# A nanobody against a Ycf48/Hcf136-like protein

The target is a protein from an unclassified Planctomycetota bacterium, with a domain resembling the photosystem II assembly factor Ycf48/Hcf136.

Target sequence: MRLLVSFLCLMVLSSCSPPDTAPRITHPDWDKAAGKGRYLINVPEGWKGSVEDKNGKIAVTNVVLKGKRGWAIDYHLMFVARSDDAGKTWRVVNSEKCHMPWGLHVVSEDCTWVWGSHTTETPWYSTESSIIVTRDGGKTWYQLPEKVDFLYNVEVLSEDHVIVFGRIRPDIWPEFSDPLALPVVRLETFDGGKTFKADFLKQ

Starting nanobody: EVQLVESGGGLVQPGGSLRLSCVGSGRIIRTSEIGWYRQAPGQEPEFLARIFTDGDTLYADSVKGRFTISRDLAKSTVYLQMDYLKPEDTAVYYCNAFNFRGPRFAWGQGTQVTVSS

Predicted starting complex, target first:
Amino acid sequence: MRLLVSFLCLMVLSSCSPPDTAPRITHPDWDKAAGKGRYLINVPEGWKGSVEDKNGKIAVTNVVLKGKRGWAIDYHLMFVARSDDAGKTWRVVNSEKCHMPWGLHVVSEDCTWVWGSHTTETPWYSTESSIIVTRDGGKTWYQLPEKVDFLYNVEVLSEDHVIVFGRIRPDIWPEFSDPLALPVVRLETFDGGKTFKADFLKQ
Amino acid sequence: EVQLVESGGGLVQPGGSLRLSCVGSGRIIRTSEIGWYRQAPGQEPEFLARIFTDGDTLYADSVKGRFTISRDLAKSTVYLQMDYLKPEDTAVYYCNAFNFRGPRFAWGQGTQVTVSS
């Protein structure tokens, strides 16, 4: 049974690829020691929490720097942050559409894709996957209308060319109403998420 | 399926203490960042504390000095010790496991904490 080959499933379903395909540049202010593969940054301005003093730094899920522009996300601290000084200082650029981000891909200075979970009033019952994009440096965010359960991977090929892997949502795809048999779907957009081509993958 | 189960909630008077437990199946506690959150009705979850896979910790200001996160890998359990409880600590408390490199996340079902005189 091909679906029982865990190695194949892990290789296909891993979404850590952007960090694996391009080395993350270690900035002088970034320190791996805090999280063993996490990024250590100065606390972003506008973050509503506070942290233990580690020289004013926190460990976060992901950081990408392109020139002076930087982007940082953290799943547990629930923020997206931006830097305009090559990662020296950060400020929160809130998104109410993706509360718990875990994936990040920077396309250009002003265009960044972020994905993760969108919590509801009862997060353990209804944490929807959310995929959002800014095209103005984080001032506004567009949320993709297509939704999947168990988001596995997002591949950003260009500003408008994106591939999403996940399982079908039964309320959006009623012909797949058995939650234990939900197929993996590959959604591909060439227009920045306005329309999608769906391909159902064998398990 | 990855499973987390919270326990240890209940009714407590102001100034009291509770210890919450988050028990994980399999290797989830060893391989994941574990965070504690709370949520009052109609509000977004509030981050409280996290413990990294290397044992380092981080606390929100609202609970620093009163709450302590810890873990026992042999028991596959993460704890939240809550001291000097206040009525504003009343909420459902959830643990969450996040693993950037494998299965992404799991939530527990929550445990109610009520601080009332």

The target's site combines strand residues, including Thr61, Asp74, Met100 and Trp102, with loops carrying Arg38, Tyr75, His76, Leu77 and Trp124. All structures and binding effects here are computed predictions, not laboratory measurements.

Each step changes the baseline, the best design so far. Changed residues belong to the binder and their contact partners to the target. Numbering is sequential along each chain, with no antibody scheme.

## 1. T57I + L58I

In CDR2, Thr57 grazes the target's Glu52, and Leu58 packs against Val51 and Leu77. The pair is predicted to be tolerated, and the baseline stays. Ile57 still grazes Glu52, while the binder's Ile58 now rests on the target's own Ile58. Trading one hydrophobic contact for another seems to matter little.

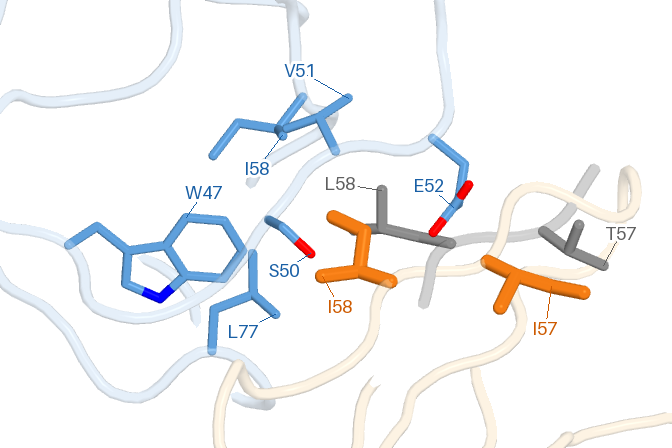
L58I and T57I near the target's Val51, Glu52, Ile58 and Leu77, with old side chains gray, new ones orange and target residues blue. Dashes in these pictures mark polar contacts in a single prediction; the discussion ignores those that don't recur across predictions.

## 2. D54E + F100W

Asp54 in CDR2 lies against Lys36, and Phe100 in CDR3 brushes Arg38. Predicted affinity is essentially unchanged, and neither change is kept. Trp100 packs on Trp30 and Thr61, but Glu54 has no lasting partner, so gain and loss may cancel.

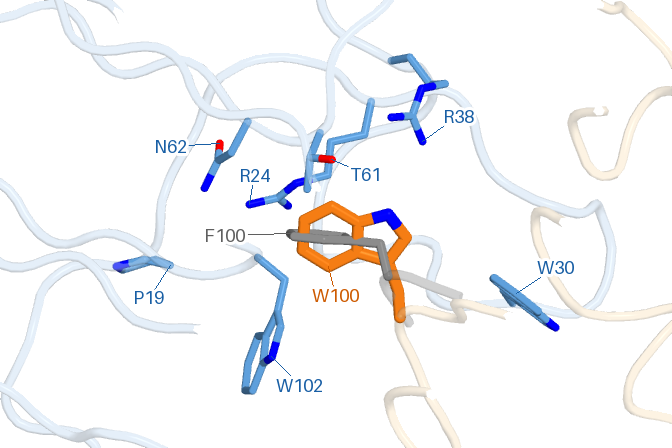
F100W with the target's Trp30, Arg38 and Thr61.

## 3. D56Q + N96V + F100D

Asp56 in CDR2 has no stable contact. In CDR3, Asn96 packs against and hydrogen-bonds to Tyr75, while Phe100 brushes Arg38.

The variant underperforms in silico and is dropped. The binder shifts, with Gln56 only grazing Ala33 and Asp100 finding no regular partner. Val96 still packs on Tyr75, but its side chain cannot hydrogen-bond, a plausible part of the cost.

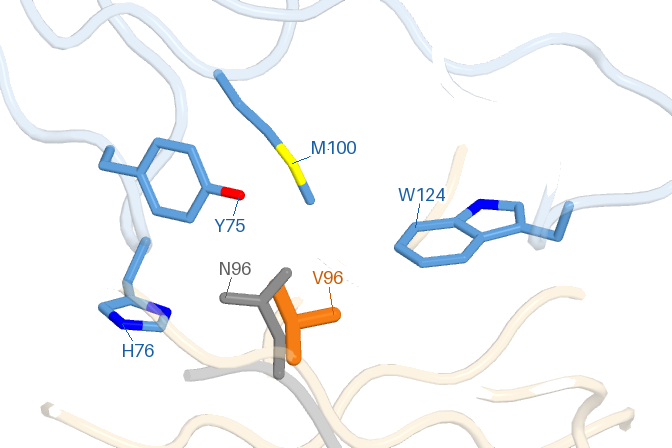
N96V with the target's Tyr75 and His76.

## 4. R50I + F98Y

Arg50 in CDR2 forms a salt bridge with Asp74, hydrogen-bonds to the Ala59 backbone and packs on His76. Phe98 in CDR3 sits against Thr61, Tyr75 and Trp102.

Together the changes are predicted to impair binding and are discarded. No reliable pose emerges. Isoleucine cannot reproduce arginine's polar contacts, which makes it a likely cause, although the added hydroxyl of Tyr98 could contribute.

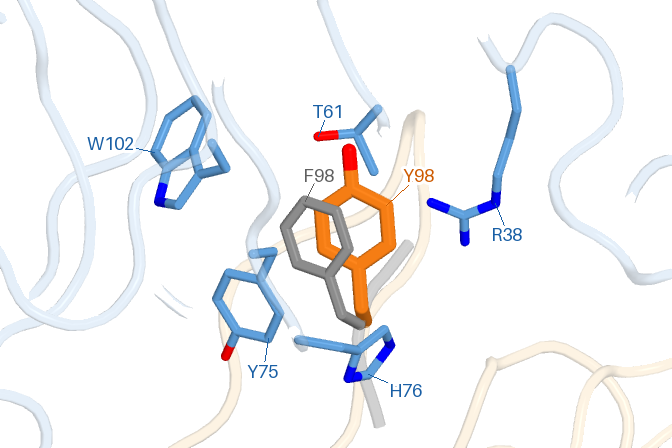
F98Y with the target's Thr61, Tyr75 and Trp102.

## 5. G35D + T57S + R104F

Gly35 in CDR1 lightly touches His76, Thr57 grazes Glu52, and Arg104 in CDR3 packs on Trp102. Predicted affinity decreases sharply, so the baseline stands. The binder's placement is too uncertain to read contacts from. Aspartate may crowd His76 where glycine fits, but the other changes cannot be cleared.

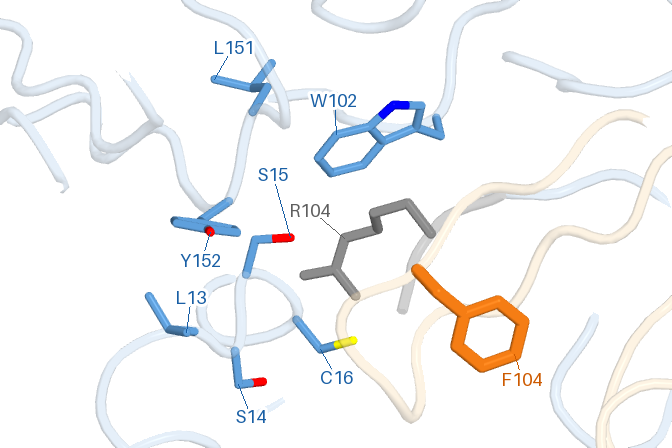
R104F near the target's Trp102 and Tyr152, with the variant laid onto the earlier design's pose.

## 6. E33L + G35Y + F105W

Glu33 in CDR1 forms a salt bridge with Arg38 and packs on His76, which Gly35 also skims. Phe105 in CDR3 rests on Tyr75 and Thr127.

This set is predicted to be severely damaging and is dropped, again without a dependable pose. Leucine gives up the charge pairing, and the other changes add bulk. Limited room at position 35 would fit both this step and step 5, though neither isolates it.

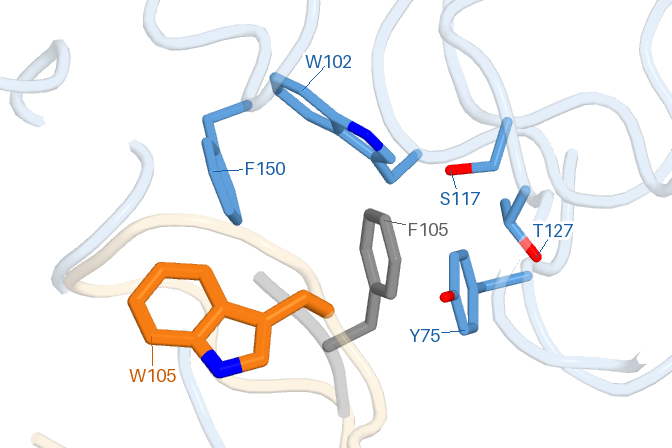
F105W with the target's Tyr75, Ser117 and Thr127.

## 7. E33D + R101M

Glu33 pairs with Arg38 and packs on His76, while Arg101 in CDR3 skims Ser14 and Cys16. The variant performs like the baseline in silico and is not adopted. The shorter Asp33 loses the salt bridge but hydrogen-bonds to His76 through its backbone, and Met101 grazes Arg24. That particular salt bridge appears replaceable.

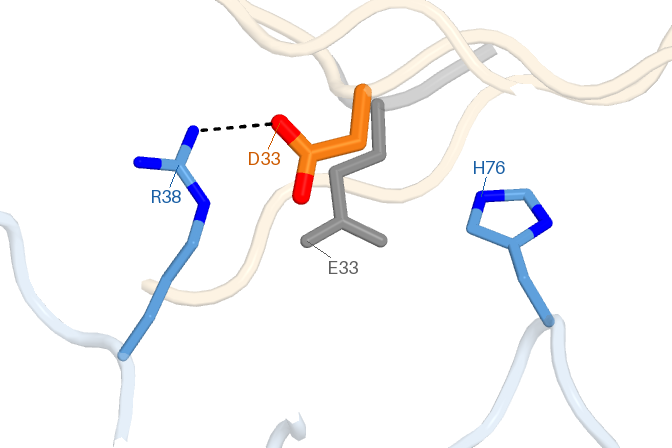
E33D with the target's Arg38 and His76.

## 8. R101F + F105V

Arg101 has only glancing contact with Ser14 and Cys16, whereas Phe105 packs on Tyr75 and Thr127. These changes are predicted to be tolerated, leaving the baseline in place. Phe101 finds no steady partner, and Val105 keeps Tyr75 but loses Thr127. A smaller hydrophobic group seems sufficient at position 105.

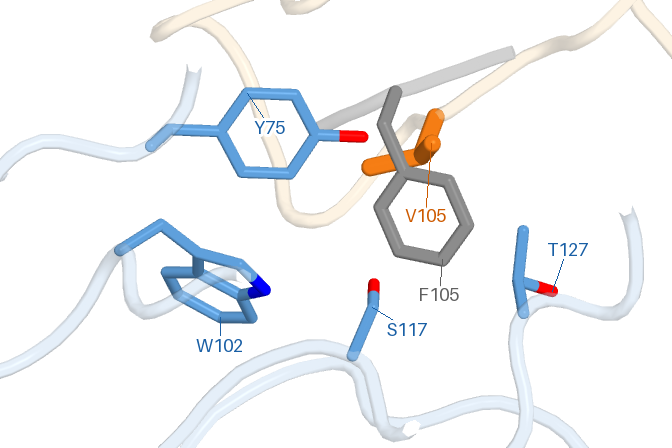
F105V with the target's Tyr75 and Thr127.

## 9. I34T + L58S

Ile34 in CDR1 just reaches His76, and Leu58 packs against Val51 and Leu77. The variant outperforms the baseline in silico and replaces it.

Thr34 still grazes His76, and Ser58 has no stable contact, so direct contacts do not explain the gain. Nearby, the binder's Tyr59 gains a backbone-to-backbone hydrogen bond with the target's Glu52. A smaller residue at 58 may let the backbones approach, although Thr34 could also be responsible. The binder's Glu33 now sits near the target's like-charged Asp74.

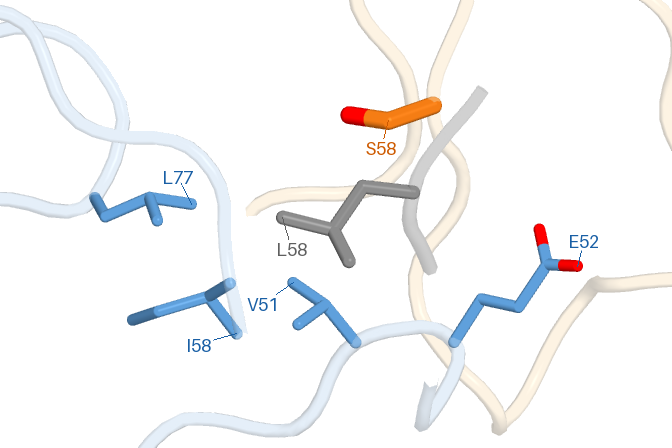
L58S with the target's Val51, Glu52 and Leu77.

## 10. N96I + A97L + R104I

In CDR3, Asn96 hydrogen-bonds to Tyr75 and packs on it and His76, while Ala97 has no regular partner. Arg104 packs on Trp102 and hydrogen-bonds to the Tyr152 backbone.

Predicted affinity decreases steeply, and the changes are discarded. No trustworthy pose is found. Losing polar side chains at 96 and 104 is a possible cause, consistent with steps 3 and 5.

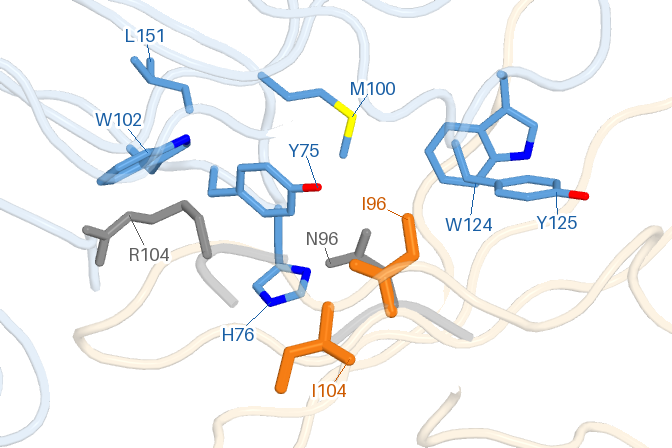
N96I and R104I with the target's Tyr75, His76 and Trp102.

## 11. E33D + F100R + R101V

Glu33 packs on and hydrogen-bonds to His76, but lies near the negative Asp74. Phe100 brushes Thr61 and Trp102, and Arg101 has no lasting contact.

The combination is predicted to improve binding and becomes the baseline. Asp33 only grazes Thr61 and His76, Arg100 packs on Thr61, and Val101 stays free. Shortening residue 33 may relieve repulsion from Asp74. That close approach arose only in step 9, which could explain why E33D brought no evident gain in step 7, though the accompanying changes also differ.

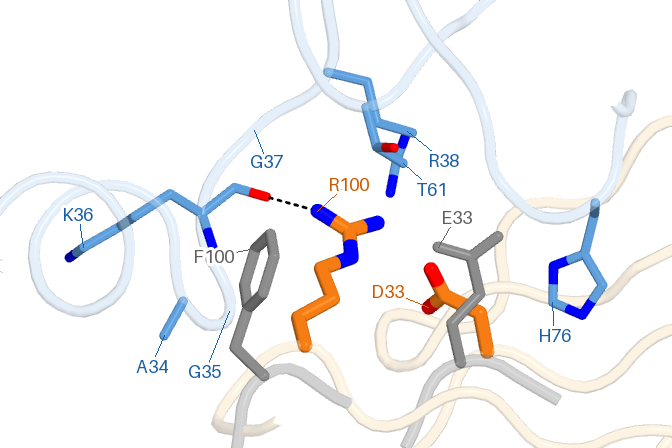
F100R and E33D with the target's Arg38, Thr61 and His76.

## 12. R50V + R100N

Arg50 bonds to Asp74 and the Ala59 backbone while packing on His76 and Leu77. Arg100 rests on Thr61.

The variant underperforms in silico and is set aside. Val50 retains only the His76 packing, and Asn100 skims Lys36, Gly37 and Thr61. As in step 4, losing Arg50's polar contacts is a likely cause, though it is not tested alone.

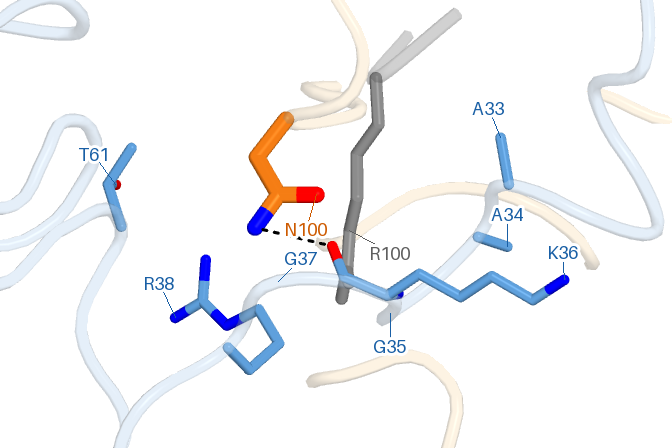
R100N with the target's Lys36, Gly37 and Thr61.

## 13. D54N + Y59N + P103V

Asp54 now forms a salt bridge with Arg38, and Tyr59 in CDR2 pairs its backbone with that of Glu52. Pro103 in CDR3 has no steady partner.

These changes are predicted to be damaging and are not kept. Asn59 preserves the backbone bond, but Asn54 and Val103 make no stable contact. The binder shifts, and its Phe105 leaves the target's Tyr75 and Ser117. The lost charge pair or a loosened CDR3 could be responsible.

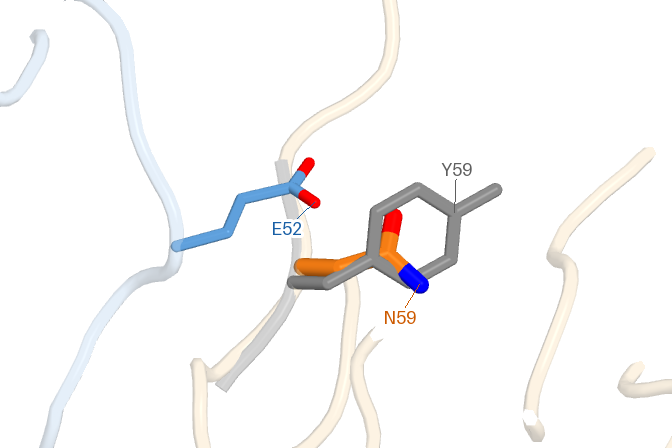
Y59N with the target's Glu52.

## 14. S58L + G102V

Neither Ser58 nor CDR3's Gly102 has a lasting contact. The pair is predicted to impair binding severely, and the baseline holds.

Leu58 packs on His76 and Val102 on Phe150 and Pro179, but the pose moves and the binder's Asn96 loses the target's Tyr75. New packing apparently fails to repay that disruption. Leucine was present in the starting design, so valine restricting the CDR3 backbone is a reasonable suspect.

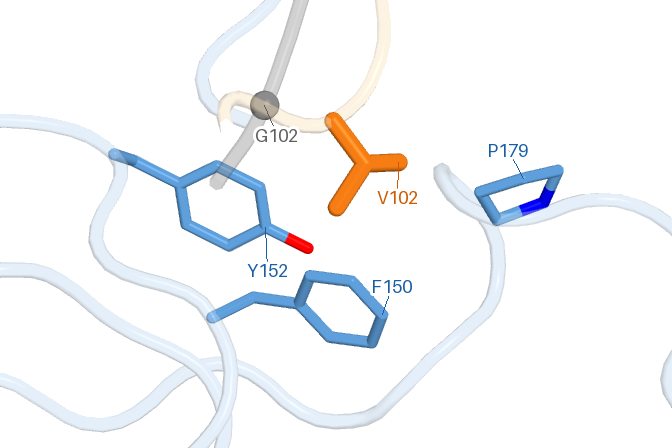
G102V with the target's Phe150, Tyr152 and Pro179, with the old binder laid onto the new pose.

## 15. F52L + V101W

Phe52 in CDR2 packs on Arg38, and Val101 has no stable contact. This pair is predicted to be advantageous and becomes the baseline.

Leu52 keeps the Arg38 packing, while Trp101 merely brushes the target's Gly35. The binder shifts: its Asp33 replaces its Asp56 in a salt bridge to the target's Arg38, and its Thr53 hydrogen-bonds to that arginine. The binder's Tyr59 switches its backbone pairing from the target's Glu52 to Ser50. The gain may come from this rearrangement, which cannot be assigned to either change alone.

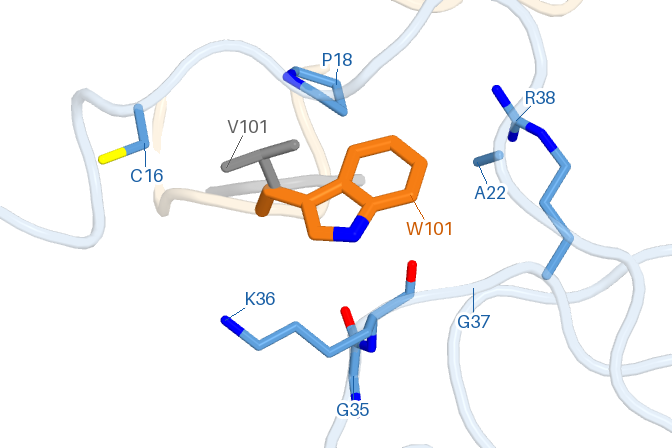
V101W with the target's Gly35, Lys36 and Arg38.

## What this target wants

The best design comes from step 15 and carries E33D + I34T + F52L + L58S + F100R + R101W. It far outperforms the start in silico, with a confidently modelled interface.

Final nanobody: EVQLVESGGGLVQPGGSLRLSCVGSGRIIRTSDTGWYRQAPGQEPEFLARILTDGDTSYADSVKGRFTISRDLAKSTVYLQMDYLKPEDTAVYYCNAFNRWGPRFAWGQGTQVTVSS

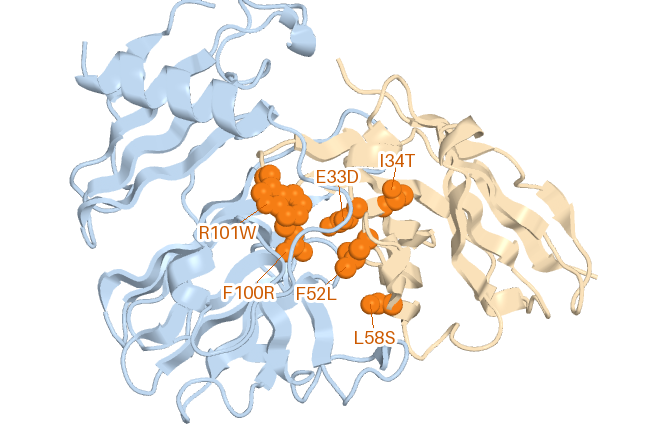
The whole final complex, with the target pale blue, the binder pale orange and side chains that differ from the start as orange spheres.

The predictions favor polar anchors around the target's Asp74 to Leu77: binder Arg50 pairing with Asp74, Asn96 hydrogen-bonding to Tyr75 and His76, and Gly35 and Tyr37 also bonding to His76. The target's Arg38 suits a short acid at binder position 33, hydrophobic packing from 52 and a hydrogen bond from Thr53.

Hydrophobic binder residues surround these anchors. Phe47 covers the target's Leu77, Phe98 its Tyr75 and Trp102, and Trp107 its Met100 and Trp124. Binder position 105 accepts phenylalanine or valine, and 101 accepts varied side chains. Serine at 58, threonine at 34 and arginine at 100 belong to the favored combination, without isolated evidence for each.

The predictions argue against hydrophobic replacements for the binder's Arg50, Asn96 or Arg104, against enlarging its Gly35 or Gly102, and possibly against placing an acid close to the target's Asp74. Because changes always came in groups, these cautions remain inferences.